# Designing a minibinder for an archaeal HTH hxlR-type domain-containing protein

The target, an HTH hxlR-type domain-containing protein from Archaea: MTSNCNPTYGGVDDILELLTKSKSLHILMVMDRKNKPLRFSDLKKLVDSSSTTISRRLKELEAHGLVTRTVIGGVGNMSEYSITSDTKSLSPIIQSLFDWVEKRSKE

The starting binder: NKRALVRMLKRRTRRLLAKEGTEEDKEDYRDFMGLFPGDVDALSEEAVEQQIDFMESLMEEIIERVEANQ

The predicted pose of the binder on its target:
């Protein structure tokens, strides 16, 4: 590789790989629109997907810094999920993509 | 008696993981169940229901994958 390669292209590729996985964008858009911590059961209901799919996506989104998990204290702890500041920065871009697809579908 | 169901599902899921589970399946199980440290008797009713639902979903996925490869 001898070209003047912009490393930002690789970063875009990485994020698109994550975002194109089943339910990734839907989870982020739901969390952004609700704009409050959500429990796993809330996400499962809102996204209407299997528990294994939701769990895998949340783990991957957390690993990429787009979602944070907070353990709610006490016996029988539950986790709540929230979007991060990185996701809030990404949110207008995701919304624009959604709007573009919606408009295109209506002709 | 959902707590008894959790105990039974843990045994069945672990057996299925050992026999048919990929390393990814095993990691997914550990990661999800690790969100609920401690004994099943200490879990909230909501946590018990989430564990049941997750284990049933994971086992069904593994069984479907095995059947598709036959």

Every structure and effect here was computed by a structure prediction model, and binding was never measured.

## Around the target's R56 and T52

We began with D28->Y, in the binder's helix 2, and got a far poorer predicted binder. The aspartate had formed salt bridges with the target's R56 and K59. Tyrosine removed the charge and added a large ring that may not have fitted, although the variant could not be placed reliably enough to tell.

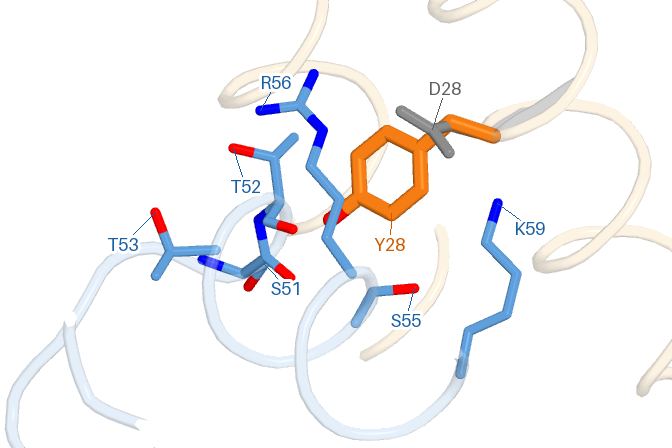
D28->Y laid onto the earlier pose, with the old side chain gray, the new one orange and target residues, including R56 and K59, blue. In every panel, a dashed line is a polar contact in that particular model; the text follows the consensus of the predictions, so the two can differ.

With D31->E + A47->E + E61->R, the modelled interaction got much weaker. The binder's D31 had paired with target K59 and its E61 with target R56, while its A47 only grazed the surface. No dependable complex emerged. Arginine facing R56 suggested repulsion, but no single mutation could take the blame.

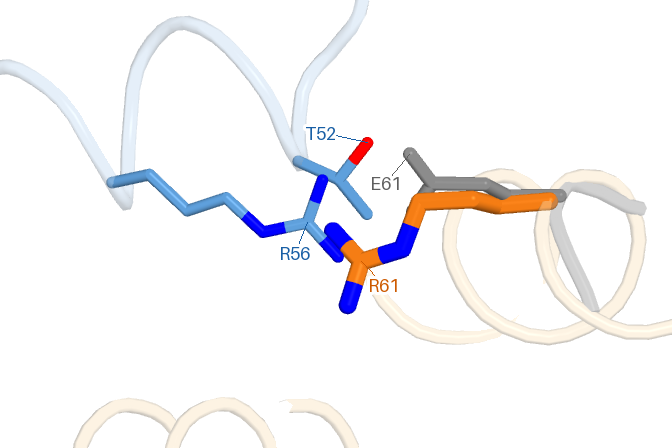
E61->R laid onto the earlier pose, beside target T52 and R56.

S57->D, in helix 3, was predicted to strengthen binding. The serine had hydrogen-bonded to target T52; the aspartate lay against target S50 and S51, bonding to the backbone and side chain of S51. Carboxylates suit the exposed backbone amides at the start of a helix, which may have outweighed losing the links from binder D25 to target R56 and binder D53 to target S51. This became the working design.

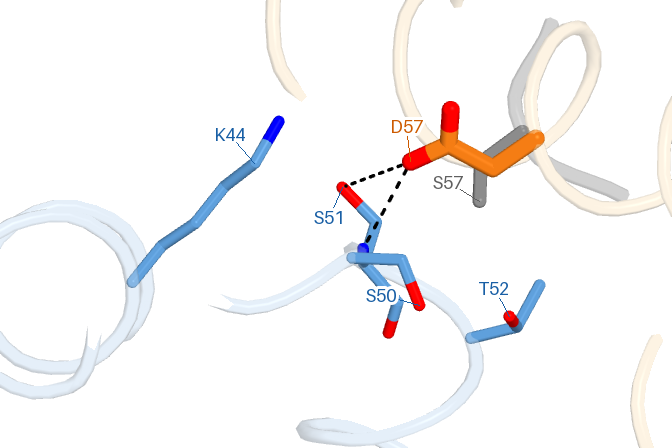
S57->D with target K44, S50, S51 and T52.

Next came E27->D + F32->V + F54->Q, a much poorer predicted binder. The binder's F32 had rested on target F40 and S55, and its F54 on target S51, T52 and S55; its E27 had hardly reached the target. Removing the rings plausibly hollowed out the interface, though the variant's placement was uncertain and the mutations were not separated.

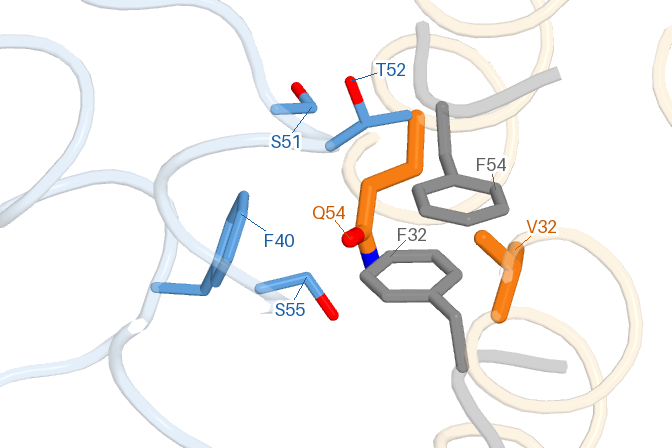
F54->Q and F32->V with target F40, S51, T52 and S55.

D28->L made the modelled interaction stronger. Leucine gave up the aspartate's salt bridges and settled against target T52 and R56, while binder E27 picked up target K59. Apparently a modest hydrophobic side chain suited the threonine's methyl group and the arginine's carbon stem. The working design now carried S57->D + D28->L.

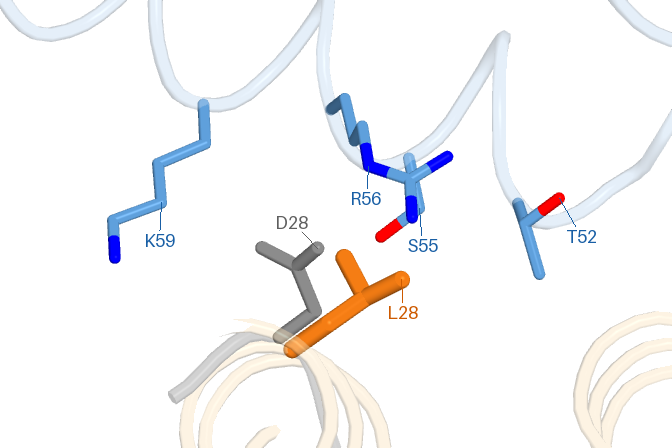
D28->L with target T52, S55, R56 and K59.

E27->D + D53->L + L58->I was predicted to weaken binding greatly. A shorter acid at binder position 27 might have fallen short of target K59, and isoleucine might have spoiled the fit of binder L58 against target T52. The binder's D53 had only brushed target S51. Without a trustworthy structure, these remained guesses.

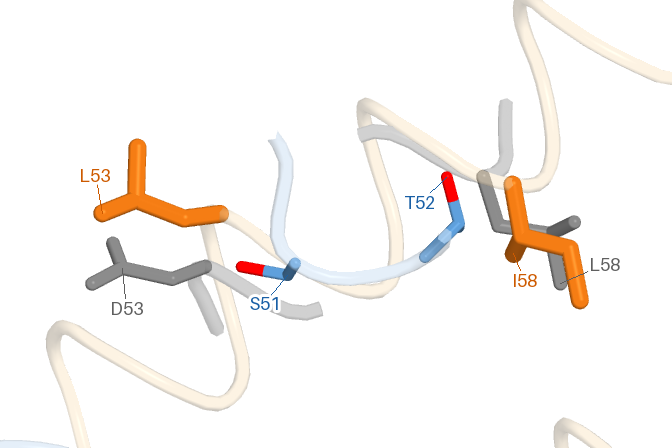
L58->I and D53->L with target S51 and T52.

E61->Y, in helix 3, gave a far poorer predicted binder. The glutamate had hydrogen-bonded to target T52 and formed a salt bridge with target R56. The tyrosine variant found no convincing position on the target, probably in part because a neutral ring could not replace that charge pair.

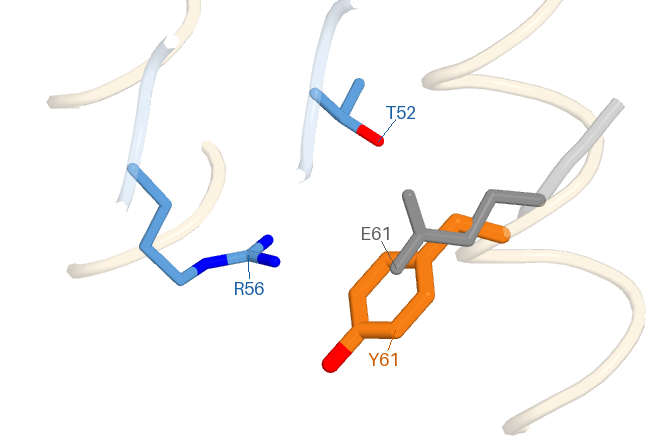
E61->Y with target T52 and R56.

## Along helices 2 and 3 and their connecting loop

Q50->S left predicted binding about the same. The glutamine, in helix 3, had leaned on target F40, whereas serine just skimmed target S41, and binder E46 came near the like-charged target D42. The glutamine's packing seemed dispensable, but the mutation was not kept.

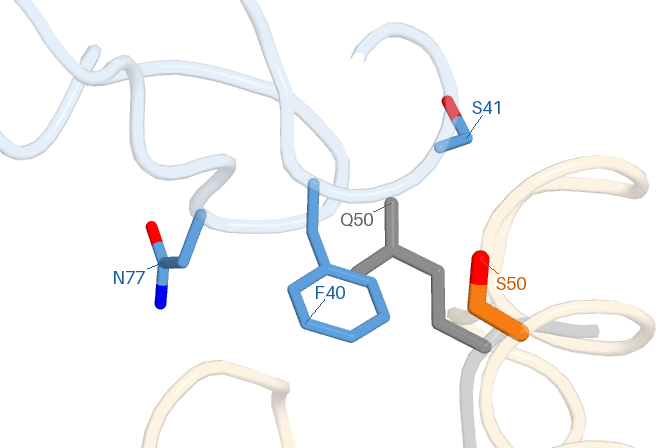
Q50->S with target F40, S41 and N77.

After L28->E, the modelled interaction was much weaker. The leucine that had covered target T52 and R56 was gone, and no reliable arrangement took its place. Since aspartate had been tolerated here, charge alone was an unlikely cause; glutamate, like tyrosine, may have reached too far for this site.

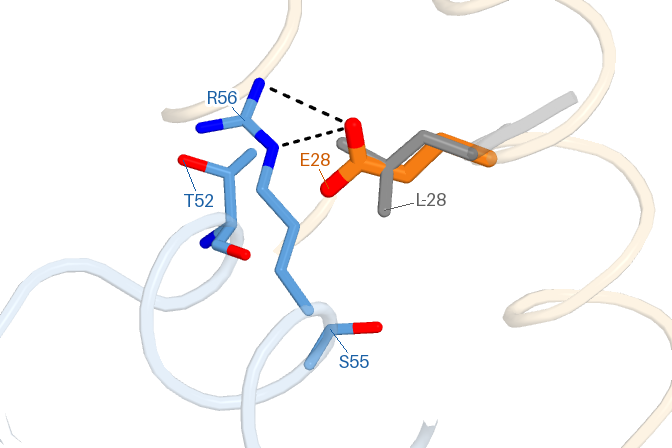
L28->E with target T52, S55 and R56.

S44->I, in the loop before helix 3, produced a far poorer predicted binder. The serine had made only glancing contact with target V75 and G76, and the variant could not be positioned with confidence. The contacts did not explain so large an effect.

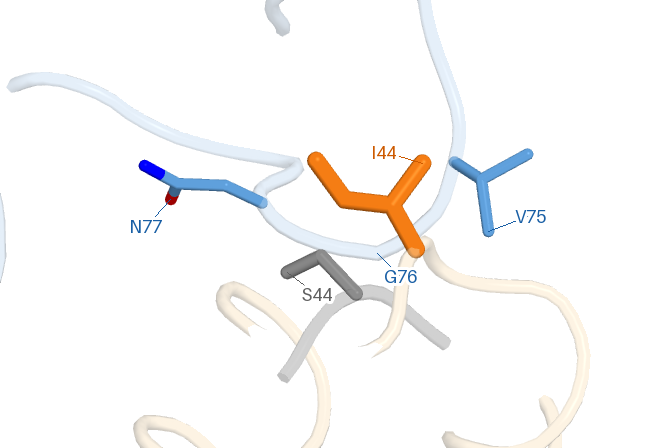
S44->I laid onto the earlier pose, near target V75, G76 and N77.

E61->K was predicted to weaken binding sharply. Lysine hydrogen-bonded to target S50 and T52, but the salt bridge to target R56 vanished, and binder D57 shifted from target S51 to the backbone of T52. Together with the arginine and tyrosine designs, this pointed to a need for negative charge at position 61.

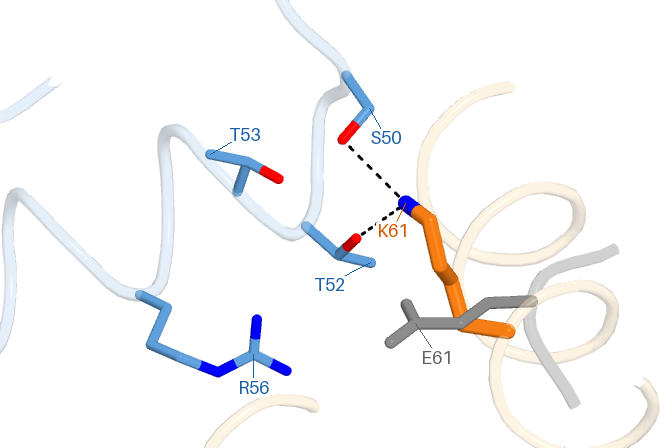
E61->K with target S50, T52, T53 and R56.

## Around the target's strands and F40, and the binder's helix 1

L35->Q + A42->L + Q50->D gave a better predicted binder. In helix 2, position 35 traded packing against target R69 for hydrogen bonds to target S79 and Y81. In the loop, L42 kept the backbone bond to target G76 and added contact with target V75, while binder D50 stayed on target F40.

Elsewhere, binder D31 switched its salt bridge from target K59 to R69, binder F36 met target M78, and binder F54 regained target S55. The gain belonged to the set as a whole, and all three mutations joined the working design.

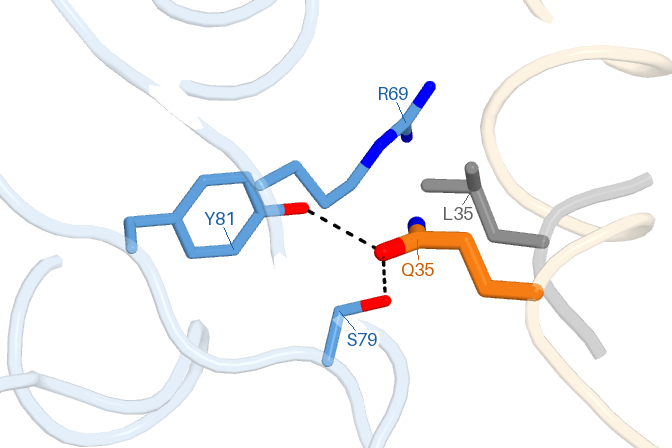
L35->Q with target R69, S79 and Y81.

With D31->M + F32->L + F54->S, the modelled interaction got far weaker. Methionine still touched target K59 but could not pair with target R69, and leucine still reached target F40. Serine offered a hydrogen bond to target S51 where a ring had covered S51, T52 and S55. Binder Q35 also lost target S79. Lost charge and lost aromatic surface could both have contributed.

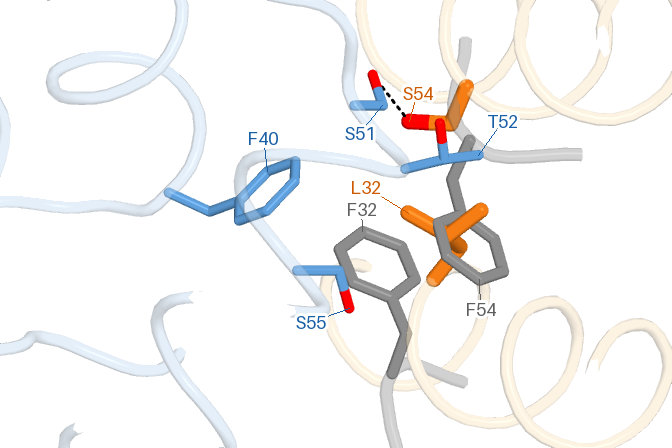
F32->L and F54->S with target F40, S51, T52 and S55.

T13->A made essentially no difference to predicted binding. Neither residue at this helix 1 position held a lasting contact with the target, which probably explained the indifference. The working design kept its threonine.

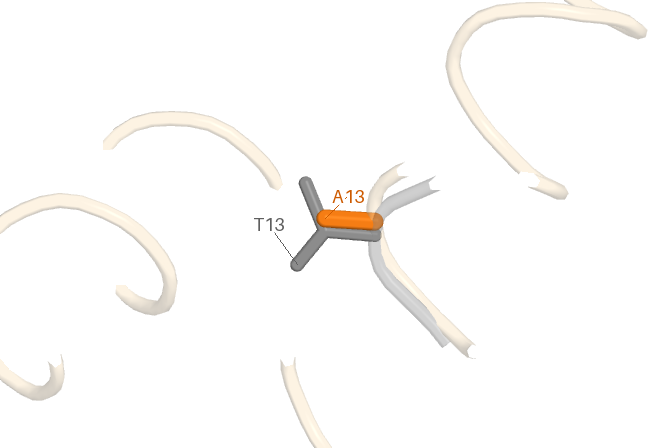
T13->A, with no target residue close enough to be drawn.

D50->R yielded a much poorer predicted binder. Arginine still lay against target F40, but binder Q35 lost its bonds to target S79 and Y81, and binder D31 swung from target R69 back to K59. A long, positive side chain here seemed to unsettle the contacts along the target's strands.

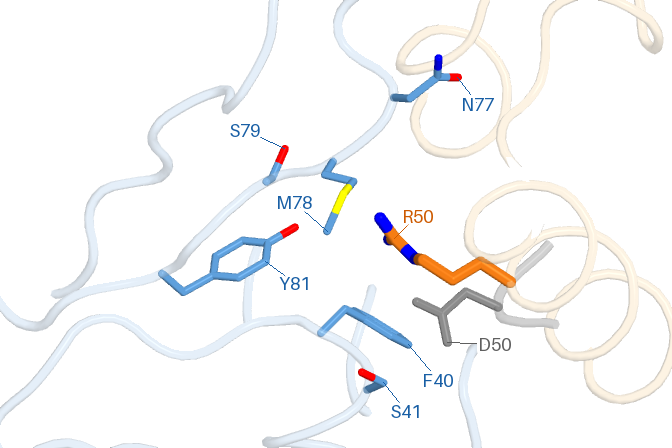
D50->R with target F40, S41, M78, S79 and Y81.

Q35->F was predicted to weaken binding. The ring rested against target R69 and V71 but could not reproduce glutamine's hydrogen bonds to target S79 and Y81. Those hydroxyl groups appeared to favor a polar partner.

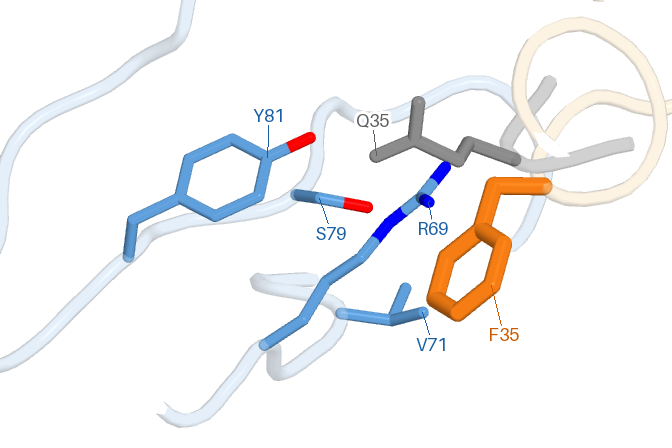
Q35->F with target R69, V71, S79 and Y81.

Q35->Y + L42->H + D53->H made a poorer predicted binder. Tyrosine, despite its hydroxyl, sat on target R69 and V71 as phenylalanine had. The binder's H42 preserved the backbone bond to target G76 but lost target V75, and its H53 gave up a salt bridge with target K44. Any of these losses might have mattered.

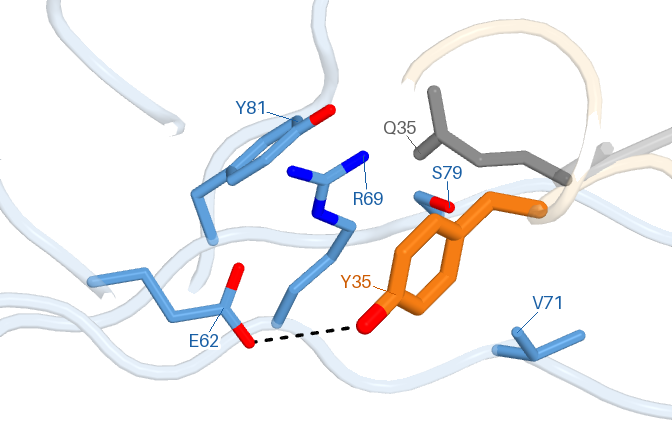
Q35->Y with target E62, R69, V71, S79 and Y81.

With D50->E, the modelled interaction got weaker. Glutamate kept target F40 and added hydrogen bonds to target S41, yet binder F36 came off target M78 and binder F54 off target T52. The longer side chain may have bought local bonds at the cost of packing elsewhere.

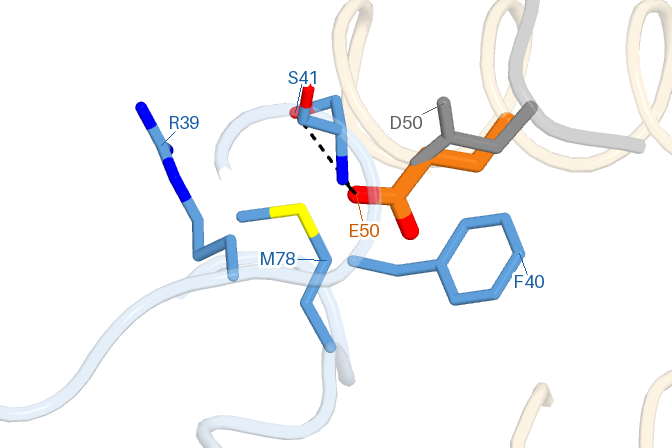
D50->E with target R39, F40, S41 and M78.

## The whole interface

The best design overall carried D28->L + L35->Q + A42->L + Q50->D + S57->D. It was a far better predicted binder than the start, with a confidently modelled interface.

Its sequence: NKRALVRMLKRRTRRLLAKEGTEEDKELYRDFMGQFPGDVDLLSEEAVEDQIDFMEDLMEEIIERVEANQ

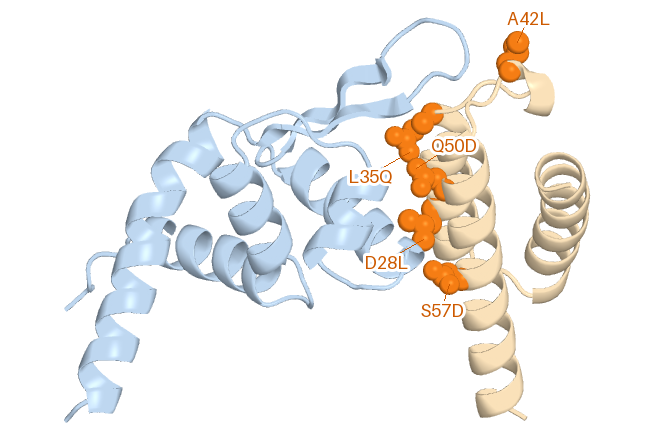
The final complex, with the target pale blue, the binder pale orange and the side chains that differ from the start as orange spheres.

So what did this target want? The predictions favored acidic binder residues facing its basic ones: E24 and E61 toward target R56, E27 toward K59, D31 toward R69, E46 toward R39 and D53 toward K44. Of these, only E61 was tested alone.

Amid those charges, they favored hydrophobic packing, most clearly leucine at binder position 28 against target T52, S55 and R56. The binder's F32 on target F40, and its F54 and L58 around target T52, also looked worth keeping, though they were only changed in combinations.

For hydrogen bonds, the predictions favored aspartate at binder position 57 against target S51, and glutamine at 35 against target S79 and Y81. In the binder's loop, L42 bonded through its backbone to target G76 while covering V75, and F36 covered target M78.

They disfavored a positive or aromatic residue at binder position 61, tyrosine or glutamate at 28, rings at 35, arginine or glutamate in place of aspartate at 50, and isoleucine at 44.